The target was a BLUF domain-containing protein from Chromobacteriaceae.

Target sequence: MIRLIYSSALNPAYSVQELHGLLAGYRARNQRMGINSLLLLMNKDFLQMLEGEEAAVDELYDFIQHDQHHLQLTLLSRETVDEPCFPDQPLMFVDTEELARKLGHPVHLSNIALHGELDHAERAKRFVQEFINGKWHHHLPNGQNPQVVHRH

Starting nanobody, numbered sequentially rather than by an antibody scheme: DVQLVESGGGLVQPGGSLRLSCVASGFTFSGSFMGWVRQAPGKGLEWVSYITRKSFTRYADSVEGRFAISRDNAKNTLYLQMNRLKPEDTAVYYCAKEYVGPGSAPDGGFDIAGQGTQVTVSS

Predicted complex (target, then binder):
């Protein structure tokens, strides 16, 4: 199986609420394809991971590149893996701002249920940690660039 | 308007074979993920098989190794080759188009638009 990791930005023509309306459909498609996925949302930017059979993951990634809801797709990693990081999760969606409000503190890696201790699992966890820390954000902000404002 | 016309059903003995066809119109067939669902007498809809644009395929456990889904994008036609048929395969078979969009169907699922085709496996 493979794990594919990419970043993208939410198309400014769509709201976060409209995105929530699509999650059931995304989850059902991933389940039918035998794909497990993580979709991490922060400041209207995404980090997404896809795990599954190579042909299925590659086809879904190609399909997503033409999806109007995503802009600036950037492939970060594609590797062969022997164990999943998020088994039985057709779509694990994490809105980090919403989760941080619920927790009463900023989101930490430990708040995201990633499995495994092999080298490739540790690499996947590092991508999540770095994204939470502000790396790979491609957001076209509502008038602001988070990297310009949040370099501290 | 999505139109899906199923055919190729019939009466067959256990161990026999049938090939179902579905002719599609009213949408871009080659850009769609497609599937077969079935409804046995007195039961709900059951997912049977799934095919993507580039012909990645998946099957329900009950039919894997016996059924083969395929597509001909030039003819806007979806196929289901059914082999080693069992009485448990008796159902109306529907061709279905995947829908994923704003206000998705409750199951994020498949649109059925045809009347289906009856398959009866009887000794």
């Amino acid at each position: 199986m493979i794990r594919l990791i990419y970043s993208s930005a939410l198309n400014p023509a769509y709201s976060v609420q409209e995105l929530h309306g699509l999650l059931a459909g995304y989850r059902a498609r991933n389940q039918r394809m035998g794909i497990n996925s993580l979709l991490l949302l922060m400041n209207k930017d995404f980090l997404q991971m896809l795990e599954g059979e190579e042909a299925a993951v590659d086809e879904l990634y190609d399909f997503i590149q033409h999806d109007q809801h995503h802009l600036q797709l950037t492939l970060l990693s594609r590797e062969t893996v022997d164990e999943p990081c998020f088994p039985d999760q057709p779509l694990m969606f994490v809105d980090t701002e919403e989760l941080a409000r619920k927790l009463g503190h900023p989101v930490h890696l430990s708040n995201i249920a990633l499995h495994g201790e092999l080298d490739h699992a540790e690499r996947a966890k590092r991508f999540v940690q770095e994204f939470i820390n502000g790396k790979w954000h491609h957001h076209l902000p509502n008038g602001q660039n988070p990297q310009v404002v949040h370099r501290h | 308007d999505v139109q899906l016309v199923e055919s190729g059903g019939g009466l067959v003995q256990p161990g026999g074979s049938l090939r179902l066809s579905c002719v599609a119109s009213g949408f871009t067939f080659s850009g769609s993920f497609m599937g077969w669902v079935r409804q046995a007498p007195g039961k709900g809809l059951e997912w049977v098989s799934y095919i993507t644009r580039k012909s990645f395929t998946r099957y329900a456990d009950s039919v894997e190794g016996r059924f083969a889904i395929s597509r001909d994008n030039a003819k806007n036609t979806l196929y289901l080759q059914m082999n080693r048929l069992k009485p448990e395969d008796t159902a109306v078979y529907y061709c279905a188009k995947e829908y994923v969009g704003p206000g998705s169907a409750p199951d994020g699922g498949f649109d059925i638009a045809g009347q289906g085709t009856q398959v009866t496996v009887s000794s």

All structures and outcomes described here were predicted by computation, and none was measured.

## Candidate 1

The variant combining F33W, V100Y, G101T and F110H was predicted to bind far worse and was dropped. In the starting design, binder F33 lay against target R29, M33 and F63, and binder V100 against target G25 and Y26. The variant could not be placed reliably on the target. Larger rings may have crowded these helical surfaces, but no single change could be blamed.

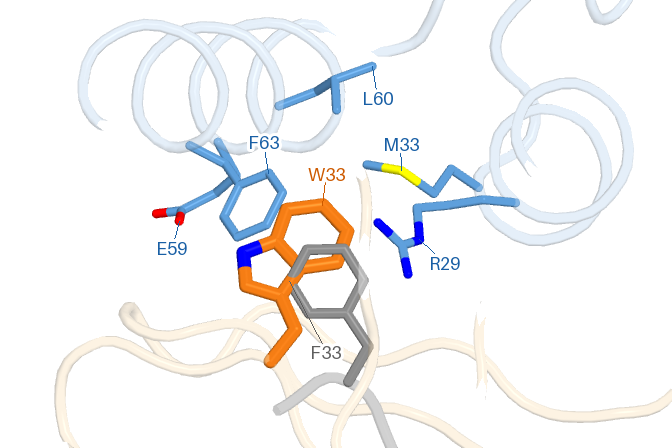
F33W beside target R29, M33, E59, L60 and F63, with the old side chain gray, the new one orange and target residues blue. In every panel, a dashed line is a polar contact in that particular model; only those that persist from model to model count as bonds in the text.

## Candidate 2

K54R, V100I, P106G and G108D yielded a binder predicted to grip more firmly, and it became the incumbent. Isoleucine, one carbon larger than valine, kept the contacts with target G25 and Y26 and also reached L22 and R29. Binder R54 preserved the backbone hydrogen bond to target E59 and the salt bridge to D62, while adding packing against D62. Binder position 108 kept its backbone hydrogen bond to target R32, and 106 still had no steady partner. Fuller packing plausibly helped, although the changes were not separated here.

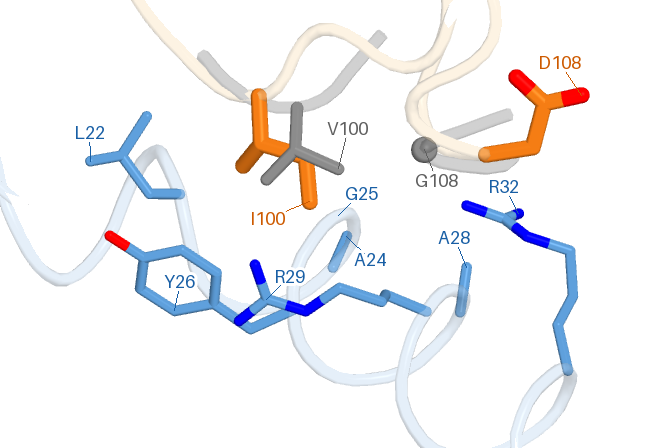
V100I and G108D with target L22, G25, Y26, R29 and R32.

## Candidate 3

F33R, Y50E, R53M and I100W led to a large loss of predicted affinity, with no dependable binding pose. Binder F33 and Y50 had both contacted target M33, a nonpolar side chain poorly suited to charged partners. Methionine could not replace the salt bridges from binder R53 to target E59 and D62, and tryptophan demanded more room at 100. Any of these could have contributed.

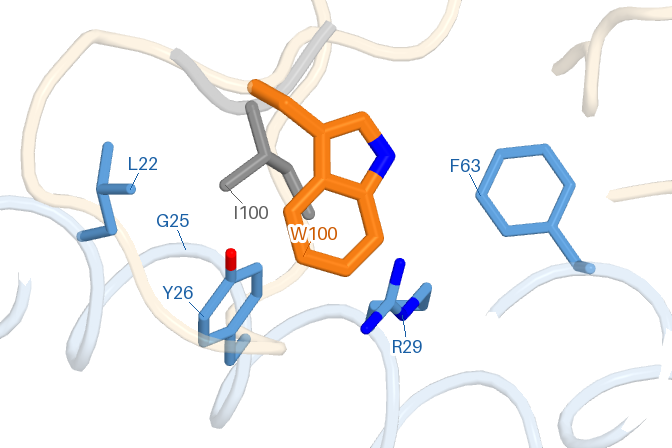
I100W laid onto the incumbent's pose, near target L22, G25, Y26 and R29.

## Candidate 4

F110L made for a better predicted binder and was carried forward. Both side chains rested against target R32, whose hydrocarbon stem offers a surface for nonpolar packing. Elsewhere, binder F56 lost contact with target E53. Leucine may have fitted the arginine more comfortably than a rigid ring, but the contacts alone did not explain the gain.

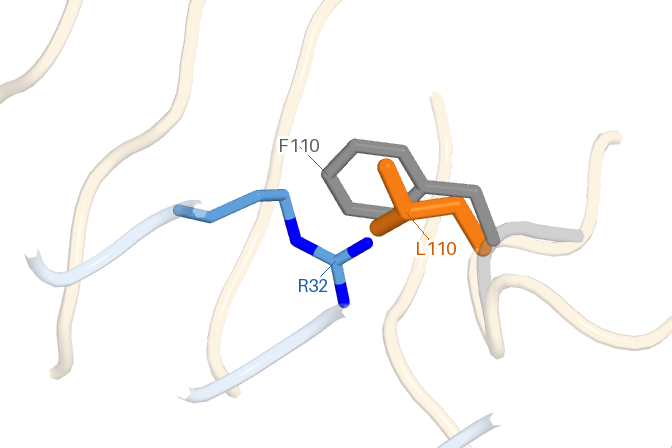
F110L beside target R32.

## Candidate 5

With R54L, I100L, D107E and L110H, the modelled grip was far looser than the incumbent's. No reliable pose emerged. Leucine at binder position 54 removed the charge that had paired with target D62, while histidine put a polar ring where leucine had met target R32. Both were plausible liabilities, though the subtler changes at 100 and 107 could also have mattered.

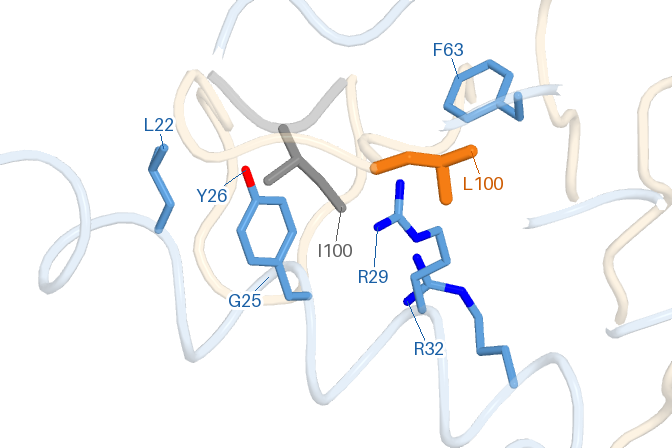
I100L superimposed on the incumbent's pose, with target L22, G25, Y26 and R29.

## Candidate 6

The Y50F variant brought no clear predicted gain or loss, so tyrosine stayed. Without its hydroxyl, the ring still met target R32 and also touched M33, and binder E98 gained a salt bridge to target R29. The hydroxyl appeared dispensable, and the added contacts did not amount to an improvement.

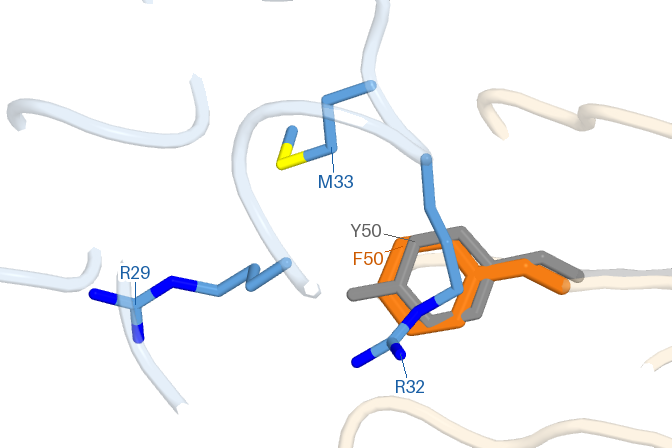
Y50F with target R29, R32 and M33.

## Candidate 7

D107N yielded a binder expected to hold about as firmly as the incumbent, and it was not adopted. Aspartate had touched target A24 and shared a backbone-to-backbone hydrogen bond with G25. Asparagine made no lasting contact, while binder D108 gained one with target A28. Either the lost interactions were worth little or the new one compensated.

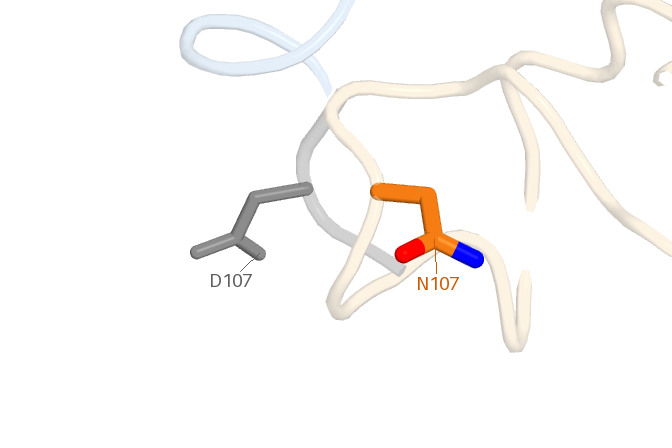
D107N with the old binder laid onto the new pose and no target residue near enough to draw.

## Candidate 8

L110W lowered predicted affinity and was rejected. Tryptophan still lay against target R32, but the surrounding interface changed. Binder F33 lost target E59, binder W47 lost target R32, and binder D107 lost its backbone bond to target G25, although binder F56 regained target E53. The bulky ring probably kept its own contact at the expense of others.

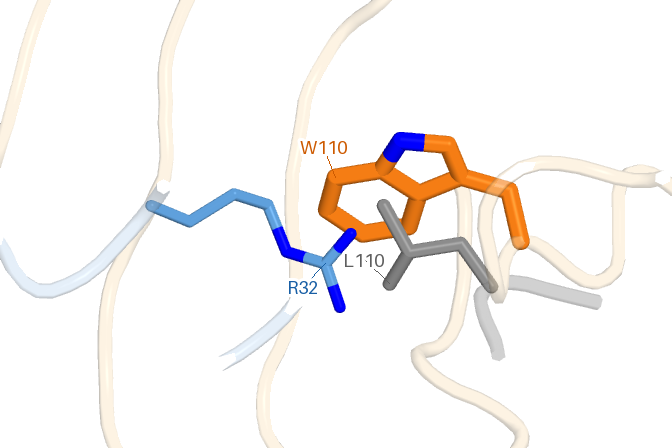
L110W next to target R32.

## Candidate 9

R53Y made for a worse predicted binder, so arginine was retained. Tyrosine kept the contact with target F63 and hydrogen-bonded to D62, but the backbone bond from this position to target E59 disappeared. Binder F33 also lost target M33 and E59, and binder W47 lost target R32. New contacts from binder S55 and F56 evidently did not compensate. Arginine, which formed salt bridges with target E59 and D62 in several other models, probably suited this acidic patch better.

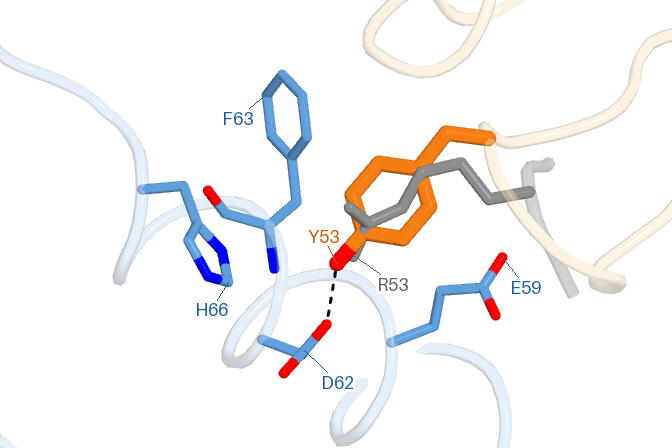
R53Y among target E59, D62, F63 and H66.

## Candidate 10

The R58S variant was predicted to bind far better and became the incumbent. Serine kept the hydrogen bond to the backbone of target R32 while giving up arginine's packing against that residue. Removing a positive charge beside target R32 may have relieved repulsion. Binder E98 also gained a salt bridge to target R29, but the same bridge had appeared with Y50F without benefit, so it was unlikely to be the whole explanation.

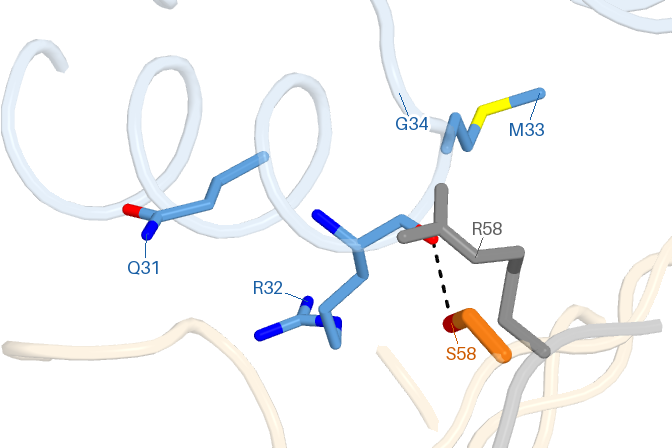
R58S with target Q31, R32, M33 and G34.

## Candidate 11

F56D yielded a binder predicted to grip far less firmly, with no trustworthy pose. Binder F56 had covered target M33 and A56. Aspartate removed that nonpolar cover and would have brought a negative charge near target E53 and E59. This single change showed that the position mattered, though it could not distinguish lost packing from repulsion.

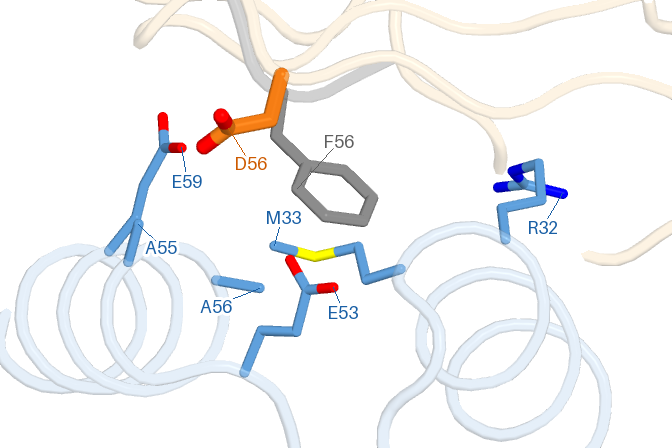
F56D laid onto the incumbent's pose, near target M33, E53, A56 and E59.

## Candidate 12

R54K, F56H, I100V and L110I together caused a steep fall in predicted affinity, and the model gave no reliable complex. Each change looked modest, yet histidine made the ring over target M33 and A56 more polar, valine shortened the side chain that had reached target R29, and isoleucine moved the branch point beside target R32. Their costs may have accumulated, or one may have dominated.

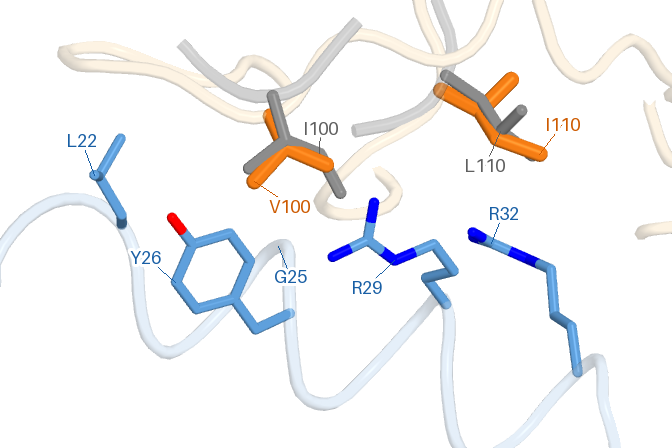
I100V and L110I with target L22, G25, Y26, R29 and R32.

## Candidate 13

F33L made for a weaker binder in the prediction and was set aside. Phenylalanine had spanned target R29, M33, E59 and F63, whereas leucine reached only F63. Binder Y50 picked up a contact with target M33, without restoring the loss. Hydrophobicity alone seemed insufficient here, since the broad ring linked two helical stretches of the target and leucine did not.

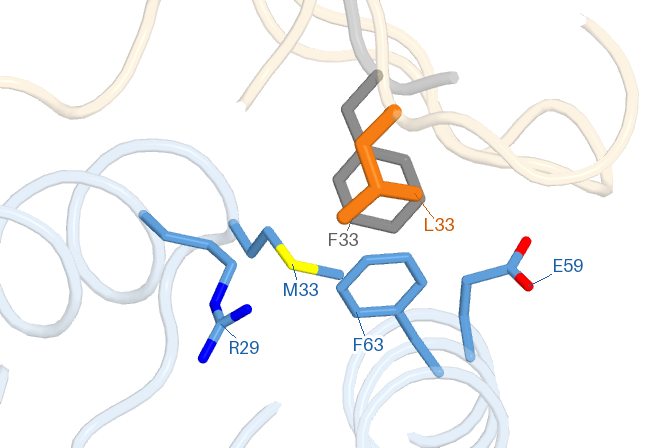
F33L amid target R29, M33, E59 and F63.

## Candidate 14

The I100V variant's computed grip was looser, so isoleucine stayed. Valine still met target L22, G25 and Y26 but no longer reached R29. That target arginine also lost its contact with binder F33 and its salt bridge with binder E98. This reversal isolated one change from candidate 2 and suggested that isoleucine's extra carbon helped hold target R29 among its partners.

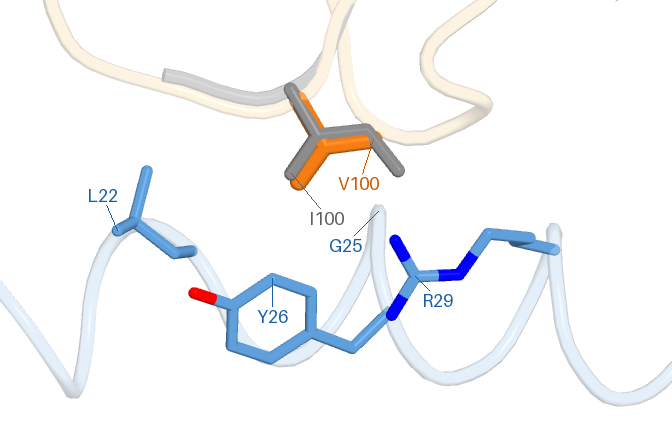
I100V beside target L22, G25, Y26 and R29.

## Candidate 15

The G106L variant was predicted to bind about equally well, and glycine was kept. Neither residue made a persistent contact with the target. The added hydrophobic side chain apparently had no surface to bury itself against.

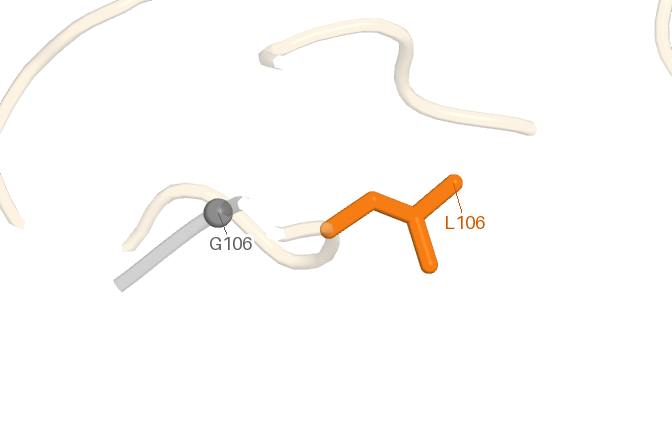
G106L, with no target residue close enough to be shown.

## Candidate 16

F33Y, I100G, G101P and D107G yielded a binder expected to hold far less firmly, and its placement was uncertain. Glycine removed the side chain that had contacted target L22, G25, Y26 and R29, a likely cost given the result with valine. Tyrosine added a hydroxyl at the well-packed binder position 33. Binder G101 and D107 had only grazed the target, but proline and glycine could have reshaped their loop.

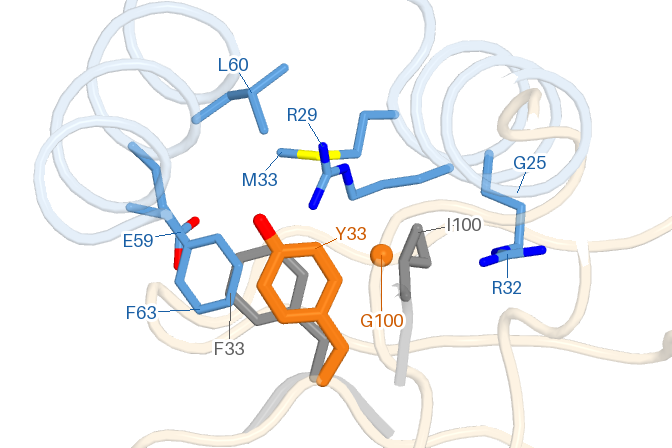
F33Y and I100G superimposed on the incumbent's pose, with target G25, R29, M33, E59 and F63.

## Candidate 17

L110V brought a loss of predicted affinity and was discarded. The shorter valine only brushed target R32, and binder E98 lost its salt bridge to target R29. Together with the results for phenylalanine and tryptophan, this suggested a size optimum: leucine was long enough to reach without the bulk of a ring.

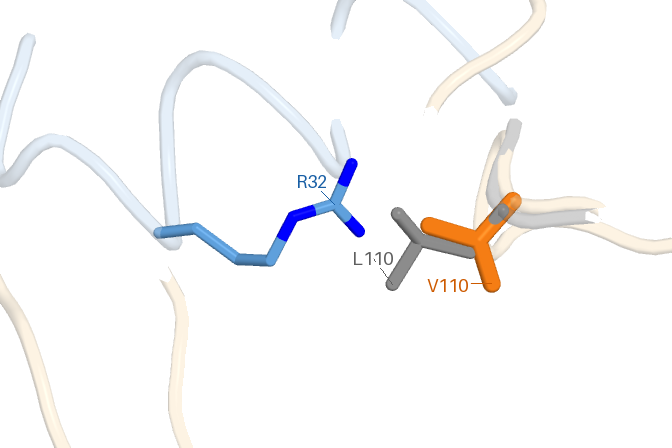
L110V alongside target R32.

## Candidate 18

G101A, P102T, D108E and L110F made for a far worse predicted binder, and the incumbent stood. Binder E108 kept the backbone bond to target R32, and binder F110 still lay against that arginine. Binder A101 skimmed target L22, while binder T102 gained a hydrogen bond to the backbone of target E18. These contacts did not explain so large a loss. Undoing F110L probably contributed, and replacing glycine and proline may have altered the loop's preferred shape.

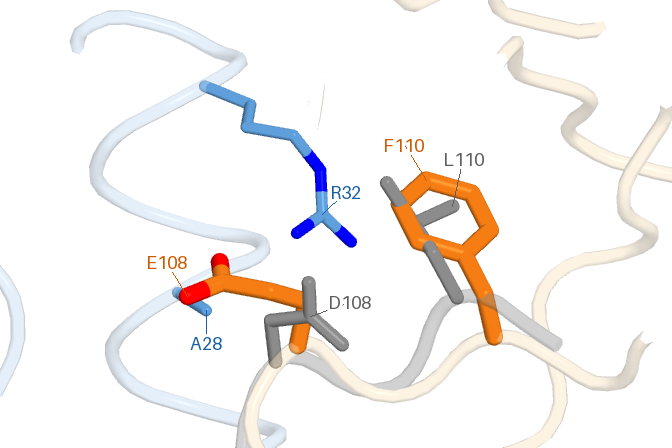
D108E and L110F with target A28 and R32.

## The resulting design

The best design was candidate 10, which carried K54R, R58S, V100I, P106G, G108D and F110L. It was predicted to bind far better than the starting nanobody, with a confidently modelled interface.

Final sequence: DVQLVESGGGLVQPGGSLRLSCVASGFTFSGSFMGWVRQAPGKGLEWVSYITRRSFTSYADSVEGRFAISRDNAKNTLYLQMNRLKPEDTAVYYCAKEYIGPGSAGDDGLDIAGQGTQVTVSS

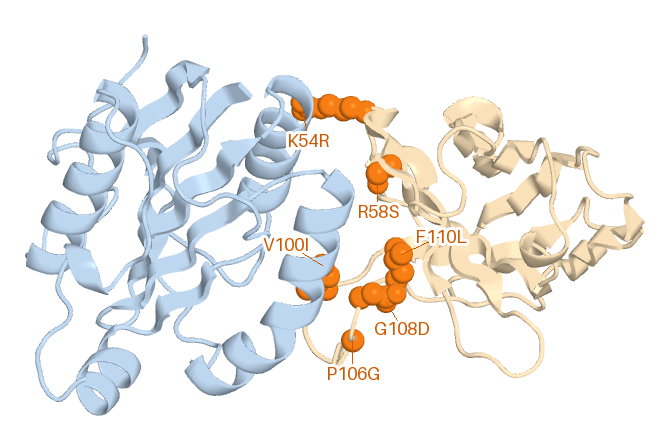
The final complex, with the target pale blue, the binder pale orange and side chains that differ from the start as orange spheres.

## What the predictions favored

On the target surface running from L22 to M33, the predictions favored nonpolar side chains of particular sizes. Binder position 100 did best with isoleucine, which reached target R29, and position 110 with leucine against target R32. Phenylalanine at binder positions 33 and 56 linked target M33 to the helical stretch bearing A56 and F63. Either tyrosine or phenylalanine served at binder position 50.

Around this packing, the favored charges complemented the target. Binder R53 and R54 faced the acidic patch of target E59 and D62, supported by a hydrogen bond from binder T52, while binder E98 paired with target R29 and R32. At binder position 58, a small, neutral hydrogen-bonding residue was strongly preferred to arginine.

The predictions argued against shrinking binder residues 33 or 100, placing aspartate at 56, replacing R53 with tyrosine, or using valine or a large ring at 110. The single changes at 106 and 107 made little difference, and additional contacts alone were no assurance of better predicted binding.